# Side-chain replacements in a nanobody against rat CEACAM3

The target is the Ig-like V-type domain of the rat cell adhesion molecule CEACAM3.

Target sequence: LLTIDPVPRHAAKGESVLLQVRNLPEDLRMFIWFKSVYTSQIFKIAEYSRAINYVFRGPAHSGRETVYTNGSLLLQDATEKDTGLYTLQIIYRNFKIETAHVQVSVHT

Starting nanobody, numbered sequentially along the chain: EVQLVESGGGLVQPGRSLTLSCAASGFTVRNFMMGWYRQAPGKQRELVAAIKGGTINYADSVKGRFTISRDNAKNSIYLQMNSLRPEDTALYYCAALDDKRAEFYWGQGTQVTVSS

Backbone model:
């Protein structure tokens, strides 16, 4: 069962937040992180392609994010503007789509 | 500019057939994964059928009833839907996937309603 947990669940301004992914599927083709519940291109932070084992930055990438091949997303130097729902979209080898959401909370 | 335009949706009775069409521009359908996805109210968008190269994938719920096809000359894909059921009611989207960029392109959707 795919799970995503924010670490820490409540972050102070300036801390790093890890969106920790567990049980990323072995049969994925790619995954995409969005800064939104919506999966429109304008909200894309980054995408990972298994075929070439590469992470591409999207238009919503702030320069403070690191994507790991296990699916996890690290956000450094968090601010209040980073608070919100983030979406991980997984595209399977057979082209099925799975989405999961996680809340980032950043306080002064 | 990538565009996908669906057509052919409508209201049909259970057991009837319907053909959806998707015209693509801005890229060659031959070189991309092309697919049909659907979304019923309150549910997640789900795969119906996908075609890439010589490989076709269907959702289990539509196998034997639906057929995806590609016409490279018309730069289009189709979905033949036979033996339609009320559970097939959804907004049907044409999609294209660029594997290298993990980028889905979506059409506006065409509504299919199966009701007596």
């Amino acid at each position: 069962l795919l799970t995503i947990d924010p670490v820490p669940r409540h972050a102070a301004k300036g801390e790093s937040v890890l969106l920790q992914v567990r049980n990323l599927p072995e049969d994925l083709r790619m995954f995409i992180w969005f800064k939104s519940v919506y999966t429109s291109q304008i909200f894309k932070i980054a995408e990972y392609s298994r075929a070439i084992n590469y992470v591409f930055r999207g238009p919503a990438h702030s320069g403070r994010e690191t994507v790991y091949t296990n699916g996890s997303l690290l956000l450094q130097d968090a601010t209040e503007k980073d608070t919100g729902l983030y979406t991980l979209q997984i595209i399977y080898r057979n082209f099925k789509i799975e989405t999961a959401h996680v809340q980032v909370s950043v306080h002064t | 500019e990538v565009q996908l335009v669906e057509s052919g949706g409508g209201l049909v009775q259970p057991g009837r057939s319907l053909t959806l069409s998707c015209a693509a521009s801005g890229f060659t359908v031959r070189n991309f994964m092309m697919g049909w996805y659907r979304q019923a109210p309150g549910k997640q968008r789900e795969l119906v059928a996908a075609i890439k190269g010589g490989t076709i994938n269907y959702a289990d719920s539509v196998k034997g009833r639906f057929t995806i096809s590609r016409d490279n000359a018309k730069n289009s894909i189709y979905l033949q839907m036979n033996s339609l059921r009320p559970e097939d009611t959804a907004l049907y989207y044409c999609a294209a996937l660029d594997d290298k960029r993990a980028e889905f392109y979506w059409g506006q959707g065409t509504q299919v309603t199966v009701s007596s």

However plausible they seem, all structures and binding effects here are computed, not measured.

## Step 1: K52D

Q: What does reversing the charge at binder position 52, in CDR2, do?

A: Predicted affinity rises, and K52D is carried forward. The starting nanobody cannot be placed reliably on the target, whereas Asp52 now rests against target Phe95. Target Arg29 is nearby, so removing a repulsion between positive charges is a plausible cause.

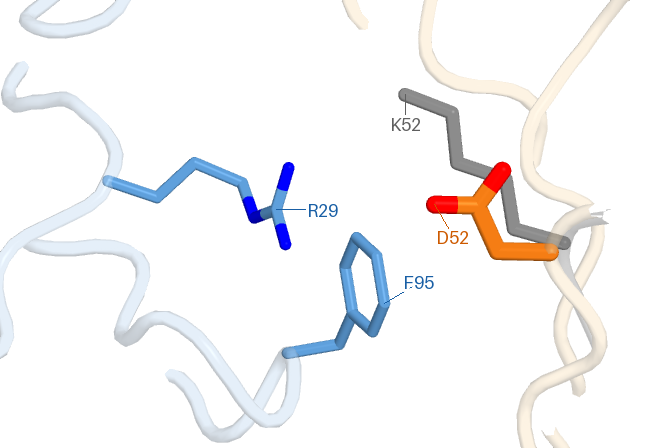
K52D, with the old side chain in gray, the new one in orange, and target Arg29 and Phe95 in blue. In every panel, a dashed line is a polar contact in that particular model; some don't hold up in repeat predictions, and the text doesn't count them.

## Step 2: R101D

Q: How does a similar reversal fare in CDR3?

A: Computed binding holds about level, so the binder keeps Arg101. Arginine and aspartate both only graze target Glu47 and Phe56, probably too lightly for charge to matter.

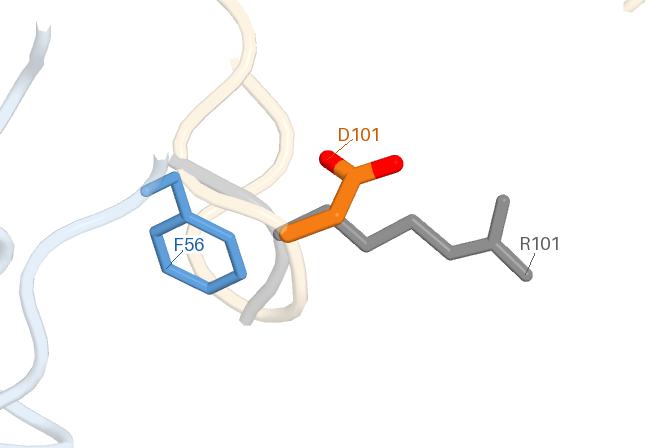
R101D beside target Phe56.

## Step 3: L97I

Q: What if the CDR3 leucine at 97 becomes its isomer, isoleucine?

A: Predicted affinity hardly moves, and Leu97 stays. Leucine lies against target Met30 and Phe95, while isoleucine merely brushes these and Ile91. A new contact between binder Phe104 and target Ile32 may offset the looser fit.

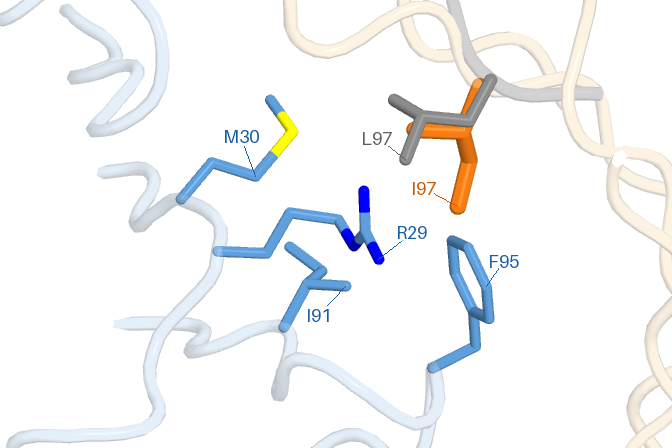
L97I with target Arg29, Met30, Ile91 and Phe95.

## Step 4: K100D

Q: Does an acid in place of CDR3 Lys100 matter?

A: The replacement is expected neither to help nor to hurt, and is dropped. Either side chain only skims target Ile52 and Phe56.

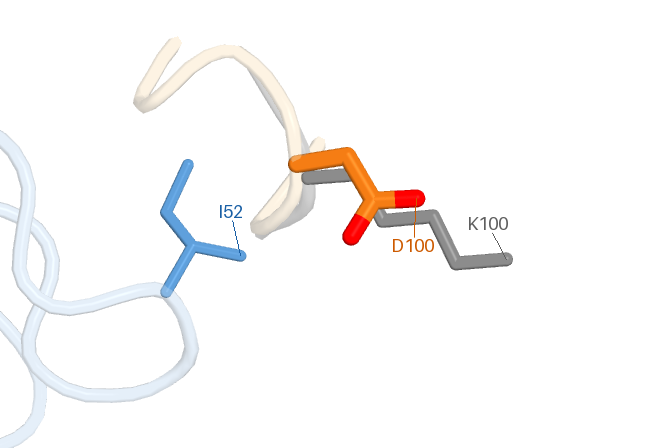
K100D near target Ile52.

## Step 5: K100H

Q: What about histidine's ring at the same position?

A: Computed binding is essentially unchanged, leaving Lys100 in place. Histidine makes the same faint contact with target Ile52 and Phe56. With such different side chains faring alike, this position looks peripheral.

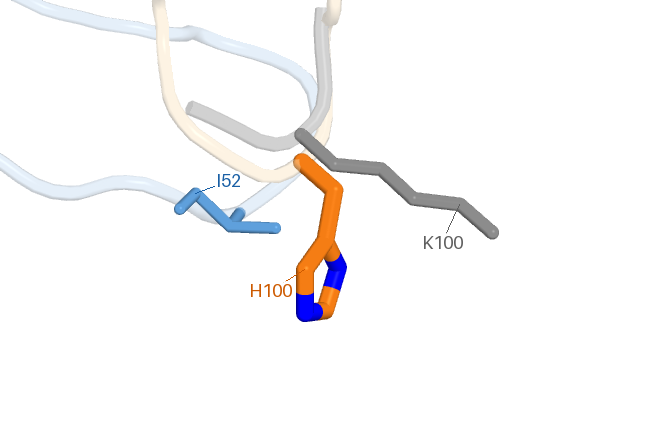
K100H near target Ile52.

## Step 6: F104M

Q: What happens when flexible methionine replaces the aromatic Phe104 of CDR3?

A: The modelled interface is about as good, and the running best stands. Phenylalanine covers target Ile91 and Ile97, but methionine reaches only Ile91. New salt bridges, from binder Asp52 to target Arg29 and binder Glu103 to target Lys44, may compensate.

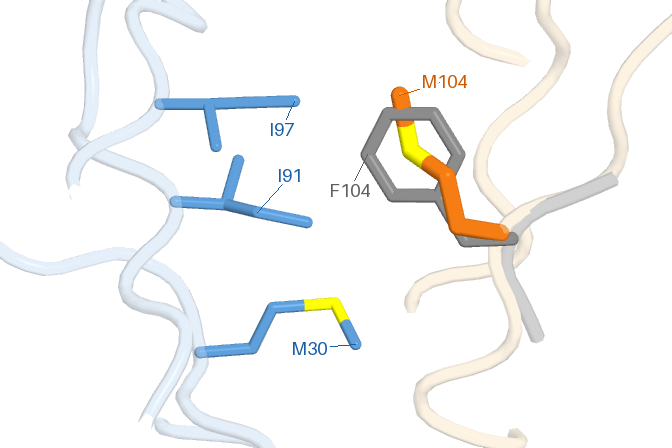
F104M with target Met30, Ile91 and Ile97.

## Step 7: L97Y

Q: How does tyrosine do at binder position 97?

A: Predicted affinity falls, so leucine remains. Tyrosine keeps the contacts with target Met30 and Phe95 and adds Arg29. Binder Gln44 and Phe104 pick up target Thr99 and Met30 respectively, while binder Ala102 leaves target Glu47. The added contacts do not account for a decline; perhaps the hydroxyl is costly to bury in this largely nonpolar patch.

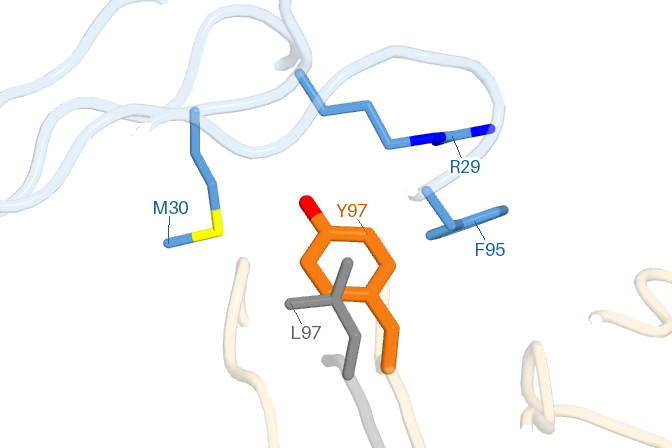
L97Y with target Arg29, Met30 and Phe95.

## Step 8: L97R

Q: What does a long, positively charged arginine do there?

A: The modelled interface deteriorates, and the replacement is discarded. Where leucine sits against target Met30 and Phe95, arginine leaves the nanobody without a trustworthy placement. Its charge probably suits neither that hydrophobic surface nor the neighboring target Arg29.

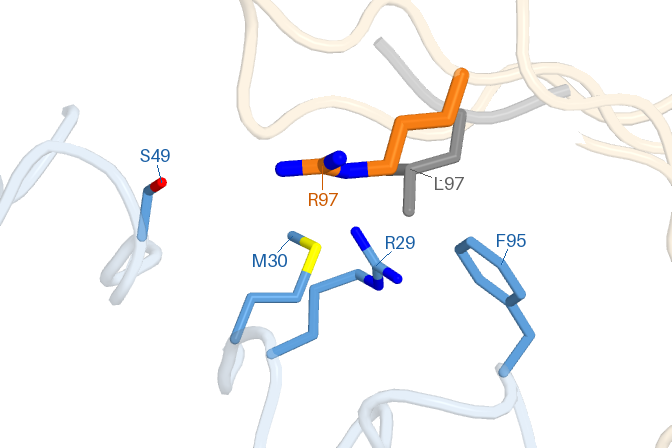
L97R with target Arg29, Met30, Ser49 and Phe95.

## Step 9: R101L

Q: Does a hydrophobic side chain at binder position 101 change anything?

A: Predicted affinity stays about the same, and Arg101 is retained. Leucine still grazes target Phe56 and loses the slight touch on Glu47, again suggesting that this side chain contributes little.

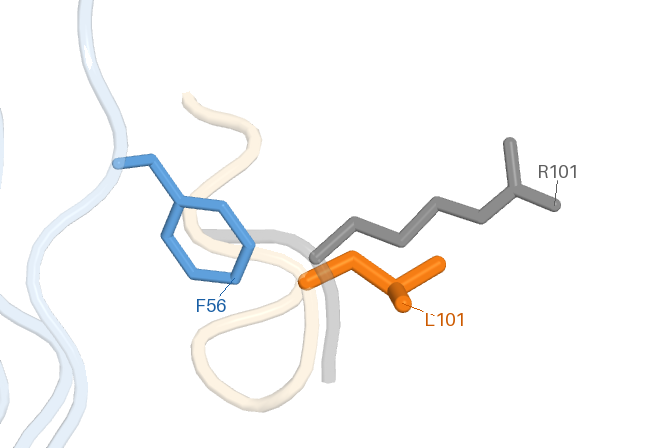
R101L beside target Phe56.

## Step 10: D52E

Q: What comes of lengthening the CDR2 acid by one carbon?

A: Computed binding shows no real change, so Asp52 stays. Glutamate keeps the contact with target Phe95 and forms a salt bridge with Arg29. Binder Asp99 meets target Ala51 and binder Glu103 pairs with target Lys44, but binder Leu97 loses target Phe95. These shifts may cancel, and either acid seems acceptable.

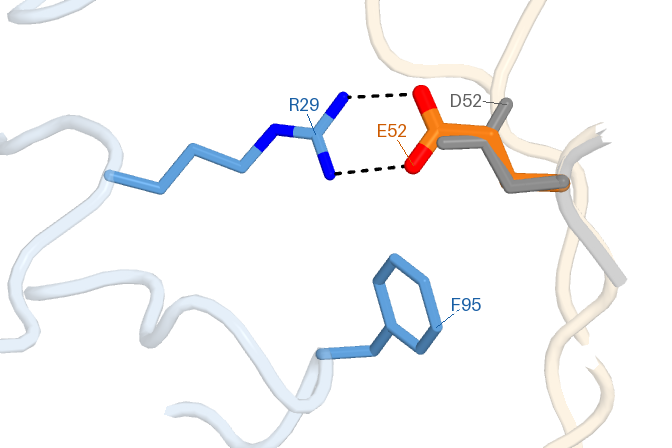
D52E with target Arg29 and Phe95.

## Step 11: L97F

Q: How does phenylalanine do at binder position 97?

A: Predicted affinity increases, and L97F joins K52D in the running best. The ring reaches target Ile91 as well as Met30 and Phe95. In the binder's CDR3, Arg101 gains a backbone hydrogen bond to target Lys44, Glu103 settles against target Gln41, and Ala102 trades target Phe56 for Met30. Framework Leu47 loses contact with target Phe95. Set beside tyrosine, the result suggests that this patch welcomes a ring provided it has no polar tip.

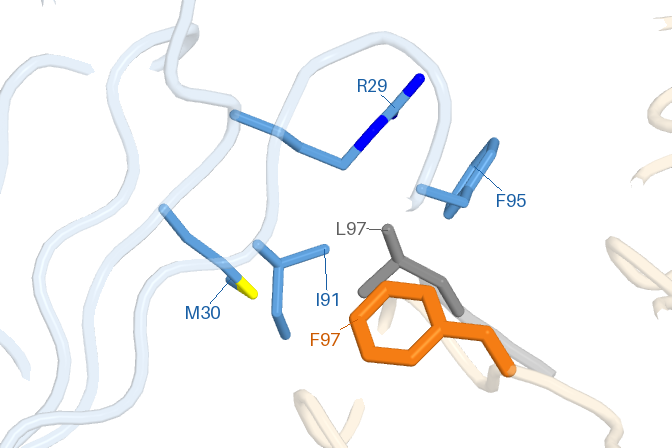
L97F with target Arg29, Met30, Ile91 and Phe95.

## Step 12: A102I

Q: What if the small Ala102 of CDR3 grows into isoleucine?

A: Computed binding goes down, and alanine is kept. Isoleucine adds target Ser49 and Phe56 to alanine's contacts with Met30 and Glu47. However, binder Phe97 loses target Ile91, binder Asp99 its salt bridge to target Arg29, and binder Arg101 its backbone bond to target Lys44. The extra bulk seems to push the loop out of place.

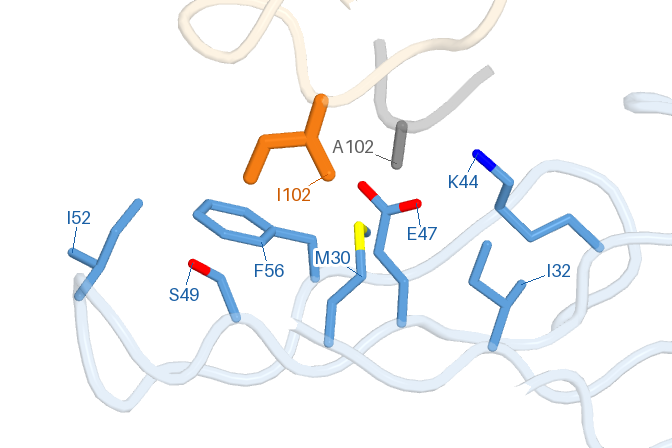
A102I among target Met30, Ile32, Lys44, Glu47, Ser49, Ile52 and Phe56.

## Step 13: E103S

Q: How does a short, neutral serine compare with Glu103 in CDR3?

A: It is expected to hurt, so Glu103 stays. Glutamate both hydrogen-bonds to target Gln41 and lies against it. Serine keeps the bond and adds one to target Lys44, but gives up the packing and the negative charge.

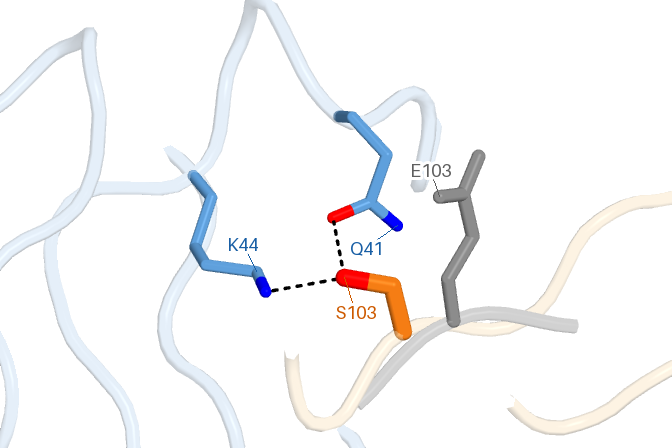
E103S with target Gln41 and Lys44.

## Step 14: D99E

Q: What does one more carbon do for the acid at CDR3 position 99?

A: The modelled interface improves, and D99E is carried forward with K52D and L97F. Both acids form a salt bridge with target Arg29, so the contacts alone do not explain the gain. Glutamate's reach may allow a less strained pairing.

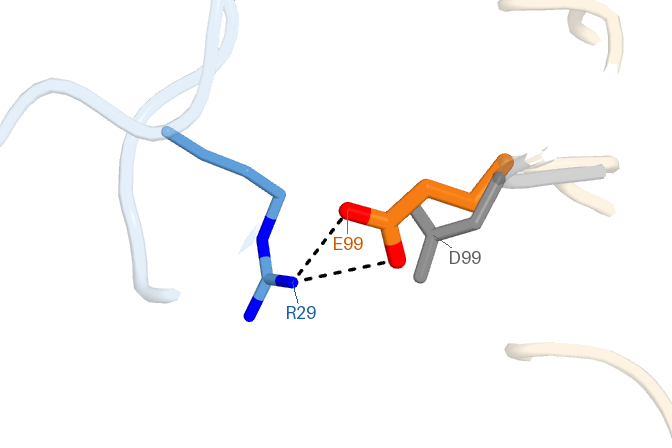
D99E beside target Arg29.

## Step 15: A102I

Q: With Glu99 now in the binder, how does isoleucine fare at 102?

A: Predicted affinity falls sharply, and Ala102 remains. Isoleucine adds target Glu47 to alanine's contact with Met30, but binder Arg101 loses its backbone hydrogen bonds to target Gln41 and Lys44. In both backgrounds, a small side chain appears to let the neighboring backbone approach the target.

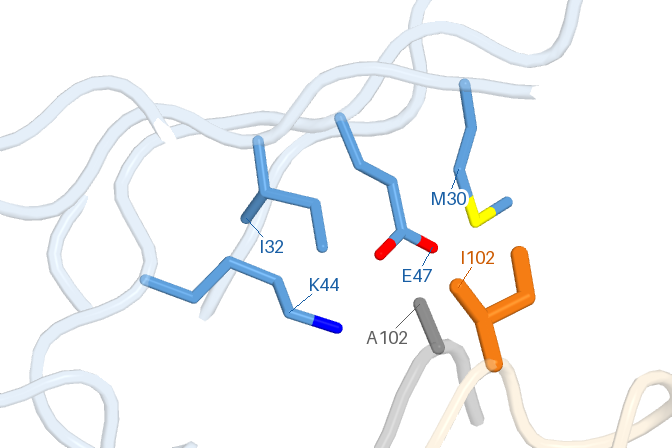
A102I among target Met30, Ile32, Lys44 and Glu47.

## Step 16: E103S

Q: And what does serine at binder position 103 do alongside Glu99?

A: Predicted affinity decreases, and the running best is unchanged. This time serine preserves both the hydrogen bond and the packing with target Gln41, so lost packing cannot explain both serine results. Losing a negative charge near target Lys44 is a possible common cause.

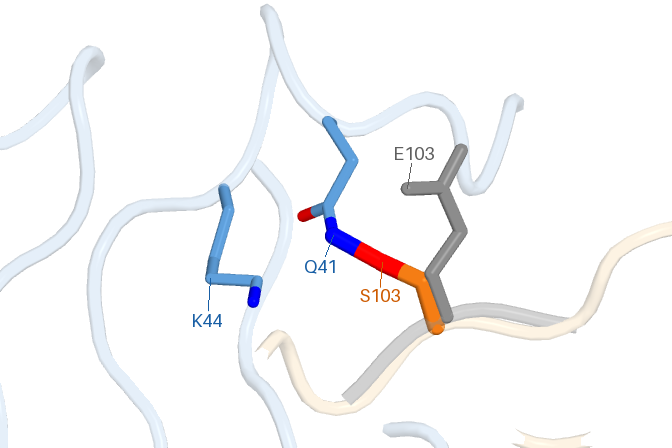
E103S with target Gln41 and Lys44.

## Step 17: F97L

Q: What happens if binder position 97 now returns to leucine?

A: Computed binding goes down steeply, so Phe97 is kept. Leucine holds target Met30 and Phe95 but not Ile91. Binder Arg101 loses its backbone bonds to target Gln41 and Lys44, and binder Ala102 leaves target Met30. A hydrogen bond from binder Gln44 to target Thr99 and packing of binder Glu99 against target Arg29 do not make up the difference. The ring probably helps position the rest of CDR3.

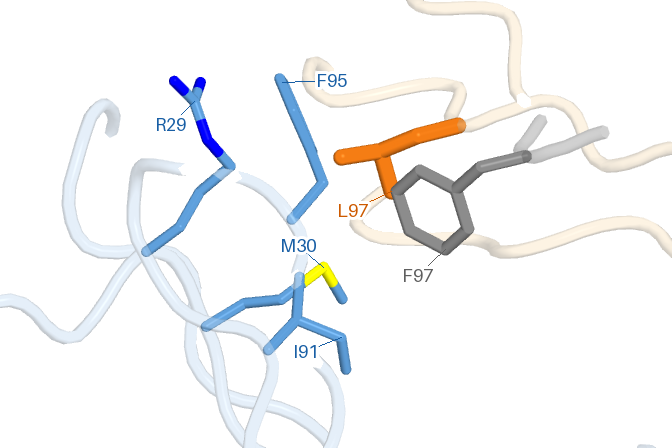
F97L with target Arg29, Met30, Ile91 and Phe95.

## The design with K52D, L97F and D99E

The best design overall carries these three replacements. Its predicted binding is far better than that of the start, though its interface is modelled with only moderate confidence.

Final sequence: EVQLVESGGGLVQPGRSLTLSCAASGFTVRNFMMGWYRQAPGKQRELVAAIDGGTINYADSVKGRFTISRDNAKNSIYLQMNSLRPEDTALYYCAAFDEKRAEFYWGQGTQVTVSS

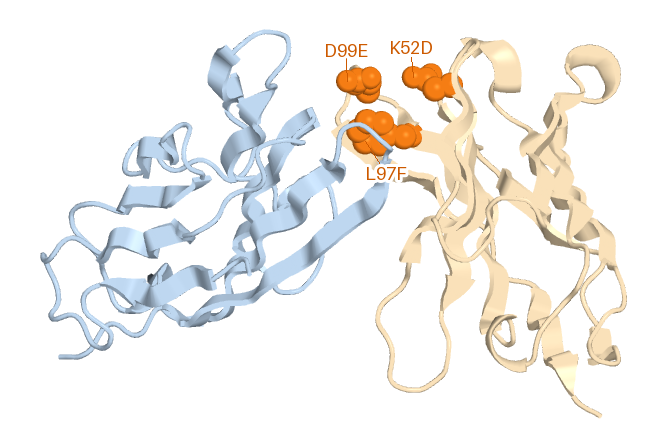
The whole final complex, with the target in pale blue, the binder in pale orange, and side chains that differ from the start as orange spheres.

## What this target wants from a binder

The predictions favor nonpolar cover for target Met30, Ile91, Phe95 and Ile97. Phenylalanine is the best residue tried at binder position 97, and binder Met33, Tyr37, Ala50, Phe104 and Trp106 share that surface in the model.

Near target Arg29, they favor acids in the binder: aspartate or glutamate at 52, and glutamate at 99. Toward target Gln41 and Lys44, they favor binder Glu103 and a small Ala102, which appears to leave the backbone at 101 free to hydrogen-bond. The side chains tried at binder positions 100 and 101 make little difference.

In the binder, the predictions argue against lysine at 52, tyrosine, arginine or a return to leucine at 97, isoleucine's bulk at 102, and serine at 103. Extra contacts at one position are not expected to help if they cost CDR3 its other anchors.